# A nanobody against a mitochondrial small heat shock protein

The target is the mitochondrial 22 kDa heat shock protein of Phtheirospermum japonicum.

Target sequence: MSRYMKLKHTDDALHLRFFMPGVAKEDAKVYLDKSELVAEGVKEKDFEDDKDDYMLRFRIHLPMHHVKANAITTEMKNGALKVCVPLINAQLLQPCF

Starting nanobody, numbered sequentially along the chain: QVQLVESGGGLVQAGGTLKLSCAASGSISSLYSMAWYRQAPGKQRELVASILSPDMNYYADSVKGRFTISKDNAENTLYLRMNSLKPEDTAVYYCKATYRRGDRAKKYWGQGTQVTVSS

Here is the predicted structure of the unmutated complex.
């Protein structure tokens, strides 16, 4: 789990990175399920004779009382899904990416 | 099996507007995502727009501010409203849908609809 997901806590936000090679931008989703952030992706099958593509799913518990859930942003770059979860009381206009 | 049927393409003058539709039919599986792609003659198929999450849509840089993707969940229909069309937007436009089946997913493509923008 930890080799495929990284978390960094700054003064303004939680920054998450999920390793998702082979996942197209239109196939990556981030949403909240109760107190968990869920990141999903559709990974292209490894071999042409595989039947279907794979679903990737990552879950991480968020301190929901400390984050602005409605302000979560995402970026797909270099095979990684980056997620920025702003903290409550973050006052500065700092870009997440 | 899922079938995707695109419509709404045609010939339009530069600066014009078109609205593409993609009706999905025959599906019992959970829909995971939908997107519009396009392919110009002699070029690779490229992502134009997708519904990334309930609160976020993706747009290629070349279409931002001009195109709007939307979905009618009751009719299971994806739309692409294209404003301020340019000759460079001339392409066959394809709908793609991805359906979740447990820990696997399956992708479906429509047959495409031609958009031609004259100068």
């Amino acid at each position: 789990m930890s080799r495929y997901m990284k978390l960094k806590h700054t003064d303004d936000a939680l920054h998450l990175r999920f390793f998702m090679p082979g996942v197209a931008k239109e196939d990556a989703k981030v949403y909240l399920d109760k107190s968990e952030l869920v990141a999903e992706g559709v990974k292209e099958k490894d071999f042409e004779d595989d039947k279907d593509d794979y679903m990737l799913r990552f879950r991480i518990h968020l301190p929901m009382h400390h984050v602005k859930a409605n302000a979560i942003t995402t970026e797909m770059k270099n095979g990684a899904l980056k997620v920025c979860v702003p903290l409550i009381n973050a006052q500065l206009l700092q870009p997440c990416f | 099996q899922v079938q995707l049927v695109e419509s709404g393409g045609g010939l339009v003058q530069a600066g014009g507007t078109l609205k593409l539709s993609c009706a999905a039919s025959g599906s019992i599986s959970s829909l995971y995502s939908m997107a519009w792609y396009r392919q110009a003659p002699g070029k690779q198929r490229e992502l134009v727009a997708s519904i990334l999450s309930p609160d976020m849509n993706y747009y290629a840089d070349s279409v931002k501010g001009r195109f709007t993707i939307s979905k009618d969940n009751a009719e299971n229909t994806l739309y692409l409203r294209m404003n301020s069309l340019k000759p460079e937007d001339t392409a066959v436009y394809y709908c793609k849908a991805t359906y979740r089946r447990g820990d696997r997913a399956k992708k479906y493509w429509g047959q495409g609809t031609q958009v031609t923008v004259s100068s």

All structures and binding effects described here are computed predictions, not measurements.

## CDR2 and the target's Lys25–Asp27 loop

Trial 1 applies Leu52Lys + Tyr58Asn + Lys96Tyr to the starting design, our first reference, and predicted binding loses a great deal of strength. In the reference, the binder's CDR2 residues Leu52 and Tyr58 rest on target Glu26 and Lys25, while its CDR3 Lys96 forms salt bridges with target Glu26 and Asp27. The variant has no reliable pose. Removing a positive charge from that acidic loop is a plausible cause, but the three changes cannot be separated.

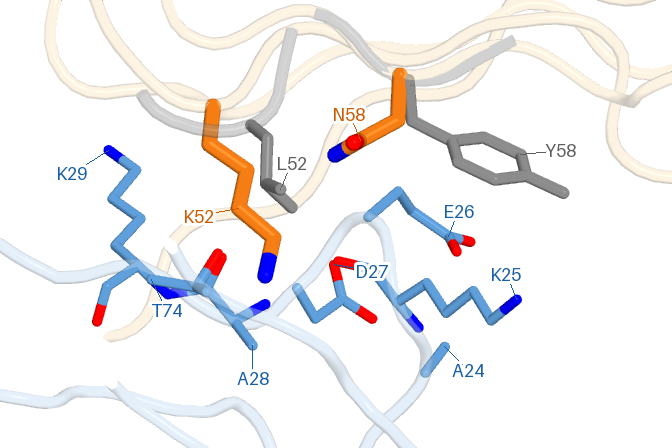
Leu52Lys and Tyr58Asn laid onto the earlier pose near target Lys25, Glu26 and Asp27, with old side chains gray, new ones orange and target residues blue. Each close-up shows one of several predicted models, with close polar atoms joined by dashes; the text counts only contacts that most of the models share.

If Ser50Asn + Ile51Leu + Arg104Trp is introduced, as in trial 2, binding is expected to suffer. The binder's position 50 still lies against target Glu26, and position 51 makes no lasting contact either way. In CDR3, Trp104 keeps arginine's packing on target Tyr54 but gives up its hydrogen bond to the backbone of target Asp52. The binder's Lys107 also loses its salt bridge to target Asp53. An indole may be a poor substitute for a cation along this acidic stretch.

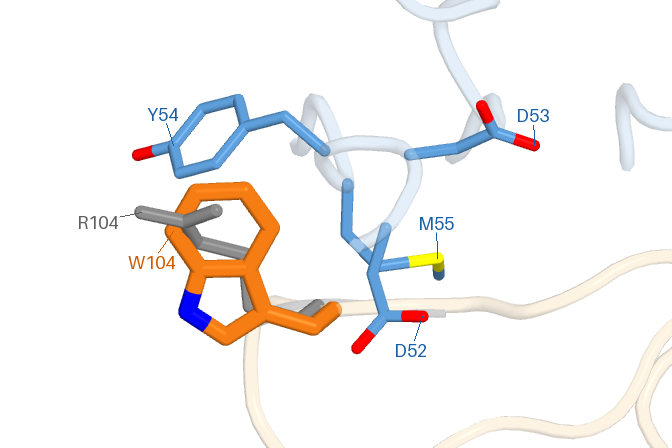
Arg104Trp beside target Asp52, Asp53, Tyr54 and Met55.

Trial 3 checks Tyr58Asn alone in silico, and it looks like an upgrade. The tyrosine leaned on target Lys25, whereas the smaller asparagine only grazes Lys25 and Glu26. Elsewhere, the binder's Leu52 reaches target Asp27 and its Arg104 reaches target Asp53, so losing the ring may let the nanobody settle differently. Evidently this change was not enough by itself to sink trial 1. The variant becomes the reference.

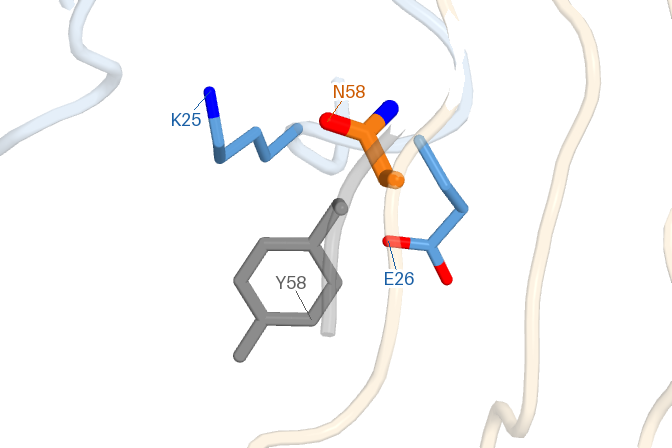
Tyr58Asn next to target Lys25 and Glu26.

## CDR3, CDR1 and the target's strands

In trial 4, Lys107Val makes the predicted interaction much weaker than the reference. The binder's CDR3 lysine formed a salt bridge with target Asp53. Valine touches target Glu44 and Asp53 and hydrogen-bonds to the latter through its backbone, but offers neither a countercharge. The main-chain bond between the binder's Asp103 and target Met55 also goes, suggesting that the lysine helps keep CDR3 aligned.

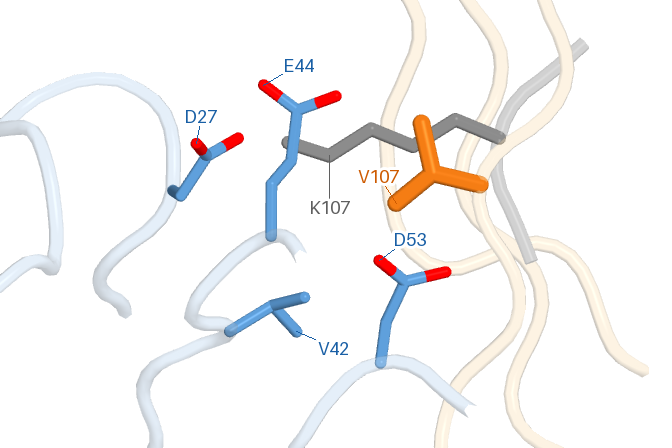
Lys107Val among target Asp27, Val42, Glu44 and Asp53.

With Tyr32Trp + Leu52Phe + Thr98Ile, trial 5 is predicted to improve binding. In CDR1, Trp32 covers the same target residues as tyrosine (Asp27, Lys29, Glu40, Val42 and Met55) and hydrogen-bonds to Glu40, though tyrosine's bonds to the target backbone are gone. The binder's Phe52 touches only target Lys29, a narrower footprint than leucine's, and its Ile98 replaces a polar threonine against target Val42. Better burial of the greasy Val42–Met55 patch could explain the gain. All three changes enter the reference.

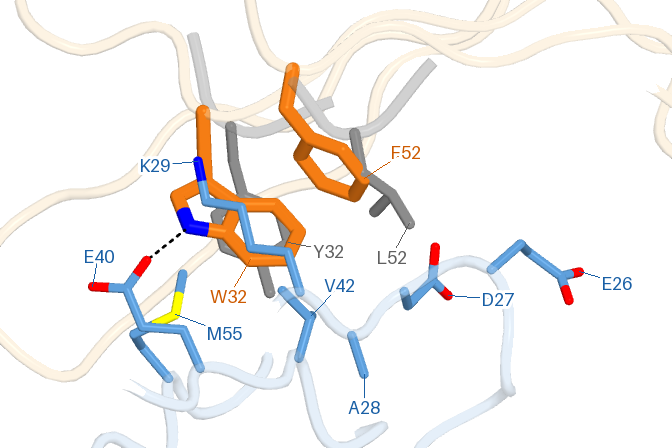
Tyr32Trp and Leu52Phe against target Glu26 through Lys29, Glu40, Val42 and Met55.

Trial 6 tries Lys106Arg, and the computed result is a wash. Either side chain at this CDR3 position makes a salt bridge with target Asp52, so the charge seems to matter more than the group carrying it. The reference keeps its lysine.

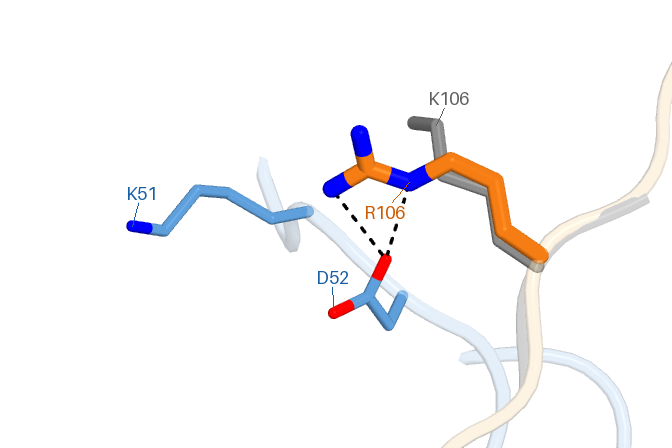
Lys106Arg near target Lys51 and Asp52.

The Arg100Glu + Ala105Phe variant of trial 7 loses heavily in predicted strength. The binder's Arg100 paired with target Glu40 and lay against Met55 and Arg57. Its Ala105 sat on target Val42 while bonding, backbone to backbone, with Asp53. No trustworthy pose emerges for the variant. Glutamate could repel target Glu40, and a phenyl ring could crowd the backbone pairing; either might be responsible.

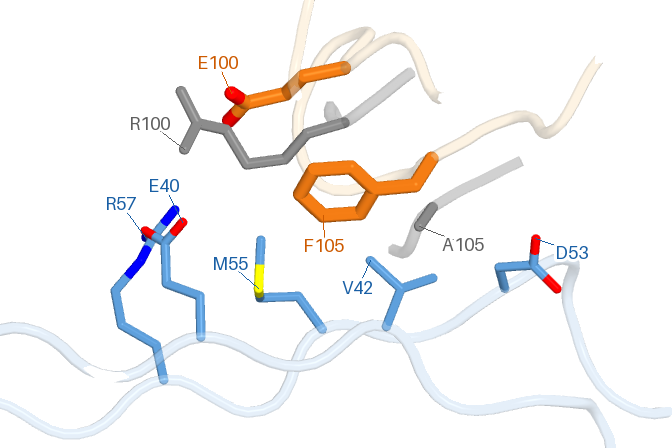
Arg100Glu and Ala105Phe with target Glu40, Val42, Asp53, Met55 and Arg57.

## Around target Lys29 and Met55

Trial 8 introduces Phe52Leu, and the predicted verdict is no change. Phenylalanine rested on target Lys29, while leucine rests on Glu26 and bonds to Lys29 through its own backbone. Both hydrophobic residues seem to serve, which suggests that the gain in trial 5 came mostly from the other changes. Phe52 stays in the binder.

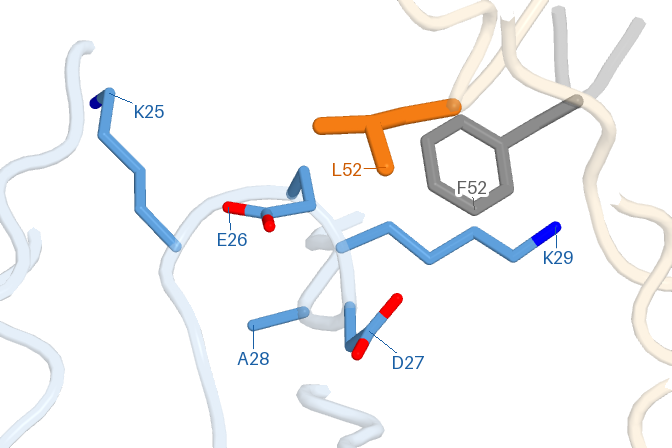
Phe52Leu along the target stretch from Lys25 to Lys29.

Modelled in trial 9, Trp32Leu + Phe52Gly + Asp103Asn looks like a steep downgrade. Of tryptophan's broad footprint, the binder's Leu32 retains only target Met55. Gly52 has no side chain to lay on target Lys29, and Asn103 loses the main-chain bond to target Met55. The binder's Arg101 and Lys106 also let go of target Asp52. With contact thinning in all three loops, no single change can take the blame.

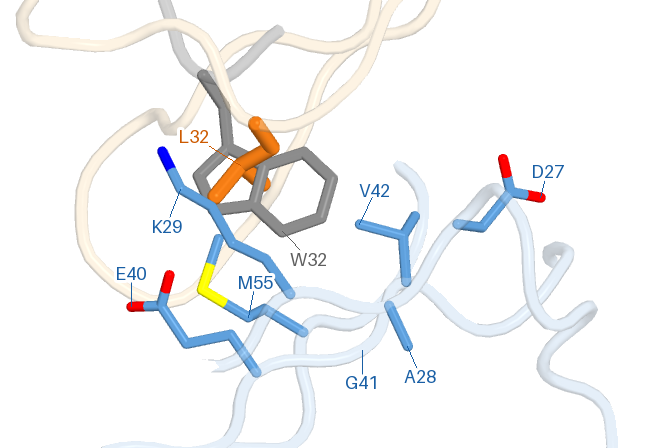
Trp32Leu facing target Asp27, Lys29, Glu40, Val42 and Met55.

Trial 10 makes Arg100Tyr + Lys107Asn, and the interaction is predicted to be far weaker, with no dependable pose. The binder gives up the arginine that paired with target Glu40, along with a lysine that in this reference only skims target Asp27, Val42 and Asp53. Stripping positive charge from CDR3 probably costs attraction to this acidic surface, even where direct contact is light.

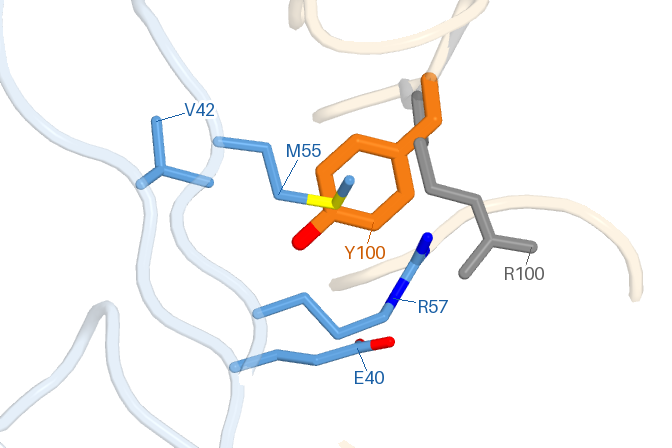
Arg100Tyr near target Glu40, Val42, Met55 and Arg57.

If Ser50Asn + Pro54Asn goes in, as in trial 11, predicted binding improves. Neither original CDR2 residue held a steady contact in the reference. Now the binder's Asn50 hydrogen-bonds to the backbone of target Glu26, and its Asn54 lies on target Lys29 and bonds to the backbone of Val30. The binder's Ser53 also gains a hydrogen bond to target Lys29, although its Lys96 and Arg101 lose salt bridges.

Short amide side chains are well suited to exposed backbone groups like these. Ser50Asn was also part of the weaker trial 2 variant, so its value may depend on its company. Both changes are carried into the new reference.

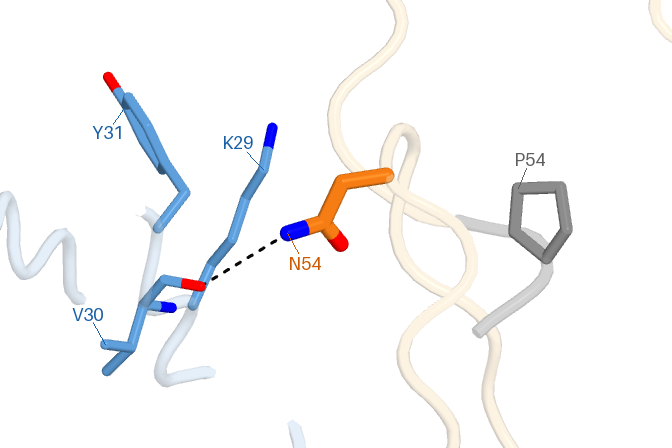
Pro54Asn beside target Lys29, Val30 and Tyr31, with the old binder laid onto the new pose.

## CDR1 over the Glu40–Val42 strand

Trial 12 tests Trp32Phe in silico, and it comes out about even. Phenylalanine gives up the hydrogen bond to target Glu40 and the contact with Ala28, yet still covers Asp27, Lys29, Glu40, Val42 and Met55. A broad aromatic face appears to count for more than that bond. The reference keeps Trp32.

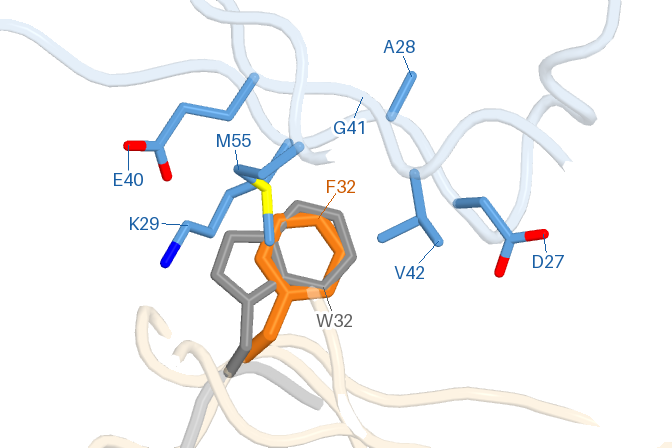
Trp32Phe over target Asp27, Lys29, Glu40, Val42 and Met55.

In trial 13, Trp32Asn + Arg104Lys + Lys106Arg loses predicted strength against the reference. The binder's Asn32 merely brushes target Lys29, Val42 and Met55. Its Lys104 still touches target Asp52 but loses arginine's backbone hydrogen bond there and the packing on Tyr54. Arg106 keeps the salt bridge to target Asp52 and adds a bond to the backbone of Lys51. Since Lys106Arg was neutral earlier, the other two changes are the likelier causes.

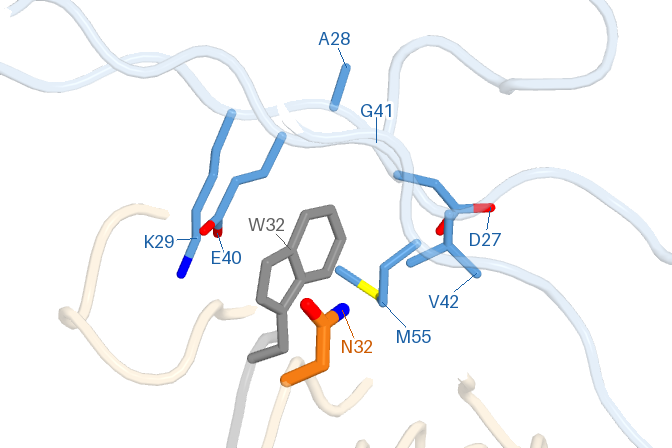
Trp32Asn opposite target Asp27, Lys29, Glu40, Val42 and Met55.

With Trp32Gln + Asn54Tyr + Arg100Asp, trial 14 is expected to impair binding severely. The changes remove the binder's aromatic cover over target Val42 and Met55, replace the amide bonded to target Val30, and put an acid near target Glu40. Any of these could hurt, and without a credible pose the contacts cannot say which does.

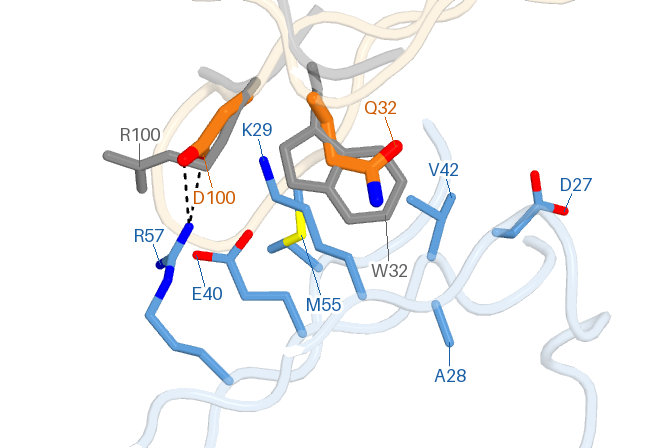
Trp32Gln and Arg100Asp with target Asp27, Lys29, Glu40, Val42, Met55 and Arg57.

## The CDR2 edge and the CDR3 tip

Computed in trial 15, Asn54Ile + Arg100His looks like a downgrade. The binder's Ile54 cannot bond to the backbone of target Val30 as asparagine did, and it drifts out of contact. Hydrogen bonds from the binder's Ser53 to target Lys29 and its Asn58 to target Lys25 vanish too. His100 stays on target Met55 and eases the like-charge encounter with target Arg57, but any benefit appears outweighed.

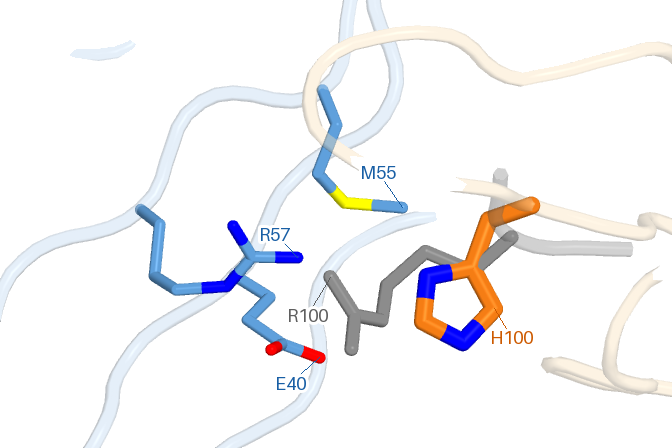
Arg100His near target Glu40, Met55 and Arg57.

Trial 16 brings Phe52Tyr + Arg100Ile, and the modelled interaction weakens. The binder's Tyr52 gains a hydrogen bond to the backbone of target Ala28 but leaves Glu26, while its Asn54 loses hold of target Lys29 and Val30. Ile100 preserves the packing on target Met55. The binder's Lys96 and Lys107 both gain salt bridges to target Asp27, so new charge pairs alone do not ensure a better design.

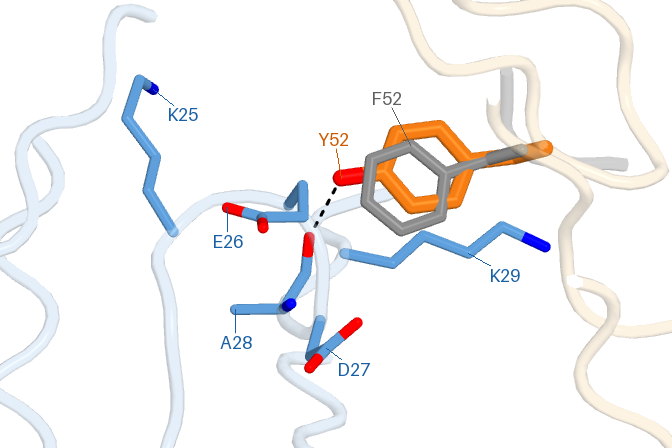
Phe52Tyr along target Lys25 through Lys29.

If Arg100Tyr + Asp103Tyr is introduced, as in trial 17, the prediction is poorer binding. The binder's Tyr100 still meets target Met55, and its Tyr103 keeps the main-chain bond there while adding contact with target Tyr54 and Arg57. However, the binder's Arg104 loses its grip on target Asp52 and Tyr54, and its Asn54 no longer bonds to target Val30. The added rings may be displacing more useful interactions.

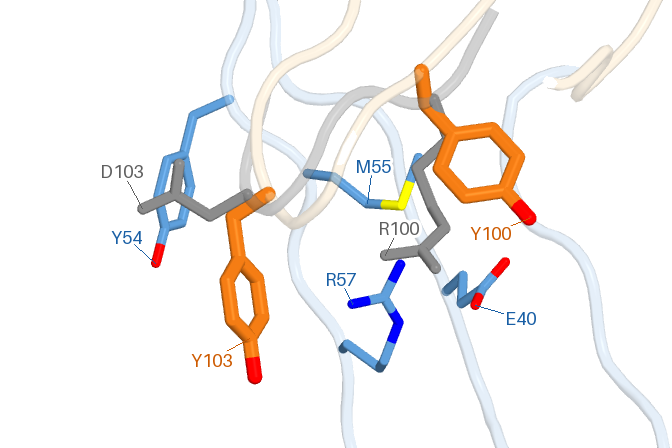
Arg100Tyr and Asp103Tyr beside target Glu40, Tyr54, Met55 and Arg57.

Trial 18 checks Asn50His, which the calculation marks as a step down. Histidine still touches target Glu26 but lacks asparagine's hydrogen bond to its backbone. The binder's Asn54, Asn58 and Arg104 lose hydrogen bonds as well, suggesting that the bulkier ring disturbs the fit well beyond its own site.

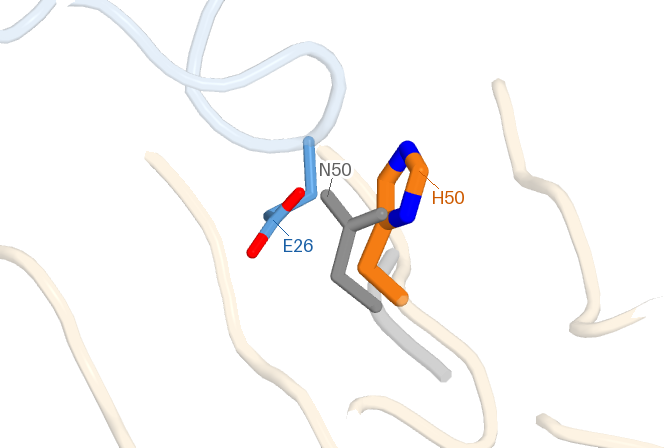
Asn50His against target Glu26.

In trial 19, Phe52Val is predicted to bind less strongly than the reference. Phenylalanine spanned target Glu26, Ala28 and Lys29, whereas valine reaches only Lys29, and the binder's neighbouring Ser53 and Asn54 lose their hydrogen bonds. Leucine was tolerated here in an earlier reference, so valine is probably too short, or too branched near the backbone, to support this part of CDR2.

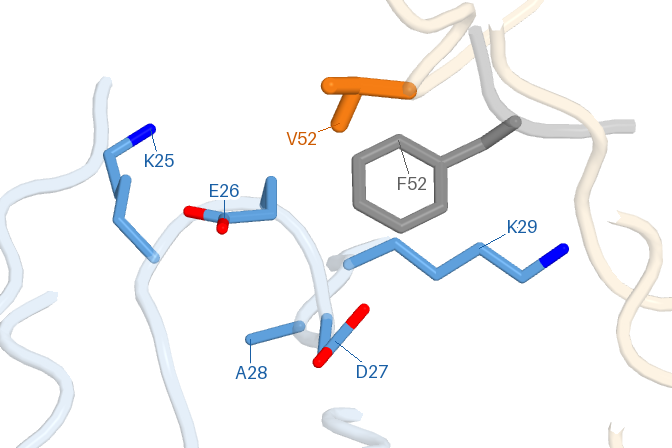
Phe52Val beside target Lys25 through Lys29.

## What this target wants from a binder

The best design is the reference set in trial 11, carrying Tyr32Trp + Ser50Asn + Leu52Phe + Pro54Asn + Tyr58Asn + Thr98Ile. It is predicted to bind far better than the start, with a confidently modelled interface.

Final sequence: QVQLVESGGGLVQAGGTLKLSCAASGSISSLWSMAWYRQAPGKQRELVANIFSNDMNNYADSVKGRFTISKDNAENTLYLRMNSLKPEDTAVYYCKAIYRRGDRAKKYWGQGTQVTVSS

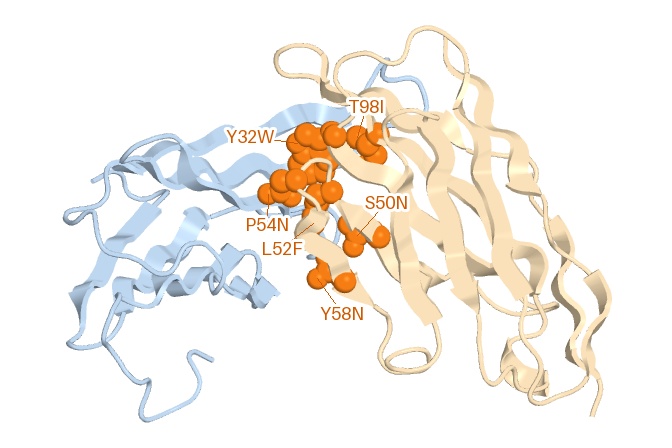
The whole final complex, with the target pale blue, the binder pale orange and side chains that differ from the start as orange spheres.

The predictions favor an aromatic residue at binder position 32, tryptophan or phenylalanine, spread from target Lys29 across Glu40, Val42 and Met55. Isoleucine at binder position 98 fits beside it on target Val42, though that change was never tested alone.

In CDR2, they favor a sizeable hydrophobic residue at 52, phenylalanine or leucine, among small polar ones. Asparagines at binder positions 50, 54 and 58 hydrogen-bond to the target's Glu26 backbone, Val30 backbone and Lys25, respectively, and the binder's Ser53 bonds to target Lys29.

In CDR3, they favor keeping the main-chain pairing of binder residues 103 and 105 with target Met55 and Asp53, supported by positive side chains facing target Asp52 and Asp53: arginine at 104, lysine or arginine at 106, and lysine at 107. The binder's Arg100 also seems worth keeping despite its closeness to target Arg57, since every variant replacing it fared worse, though always alongside other changes.

The clearest things to avoid in the binder are valine at 107 or 52 and histidine at 50, each predicted to weaken binding on its own. Combined changes also argue against non-aromatic residues at 32, acids at 100, and trading CDR2's backbone-bonding amides for bulk.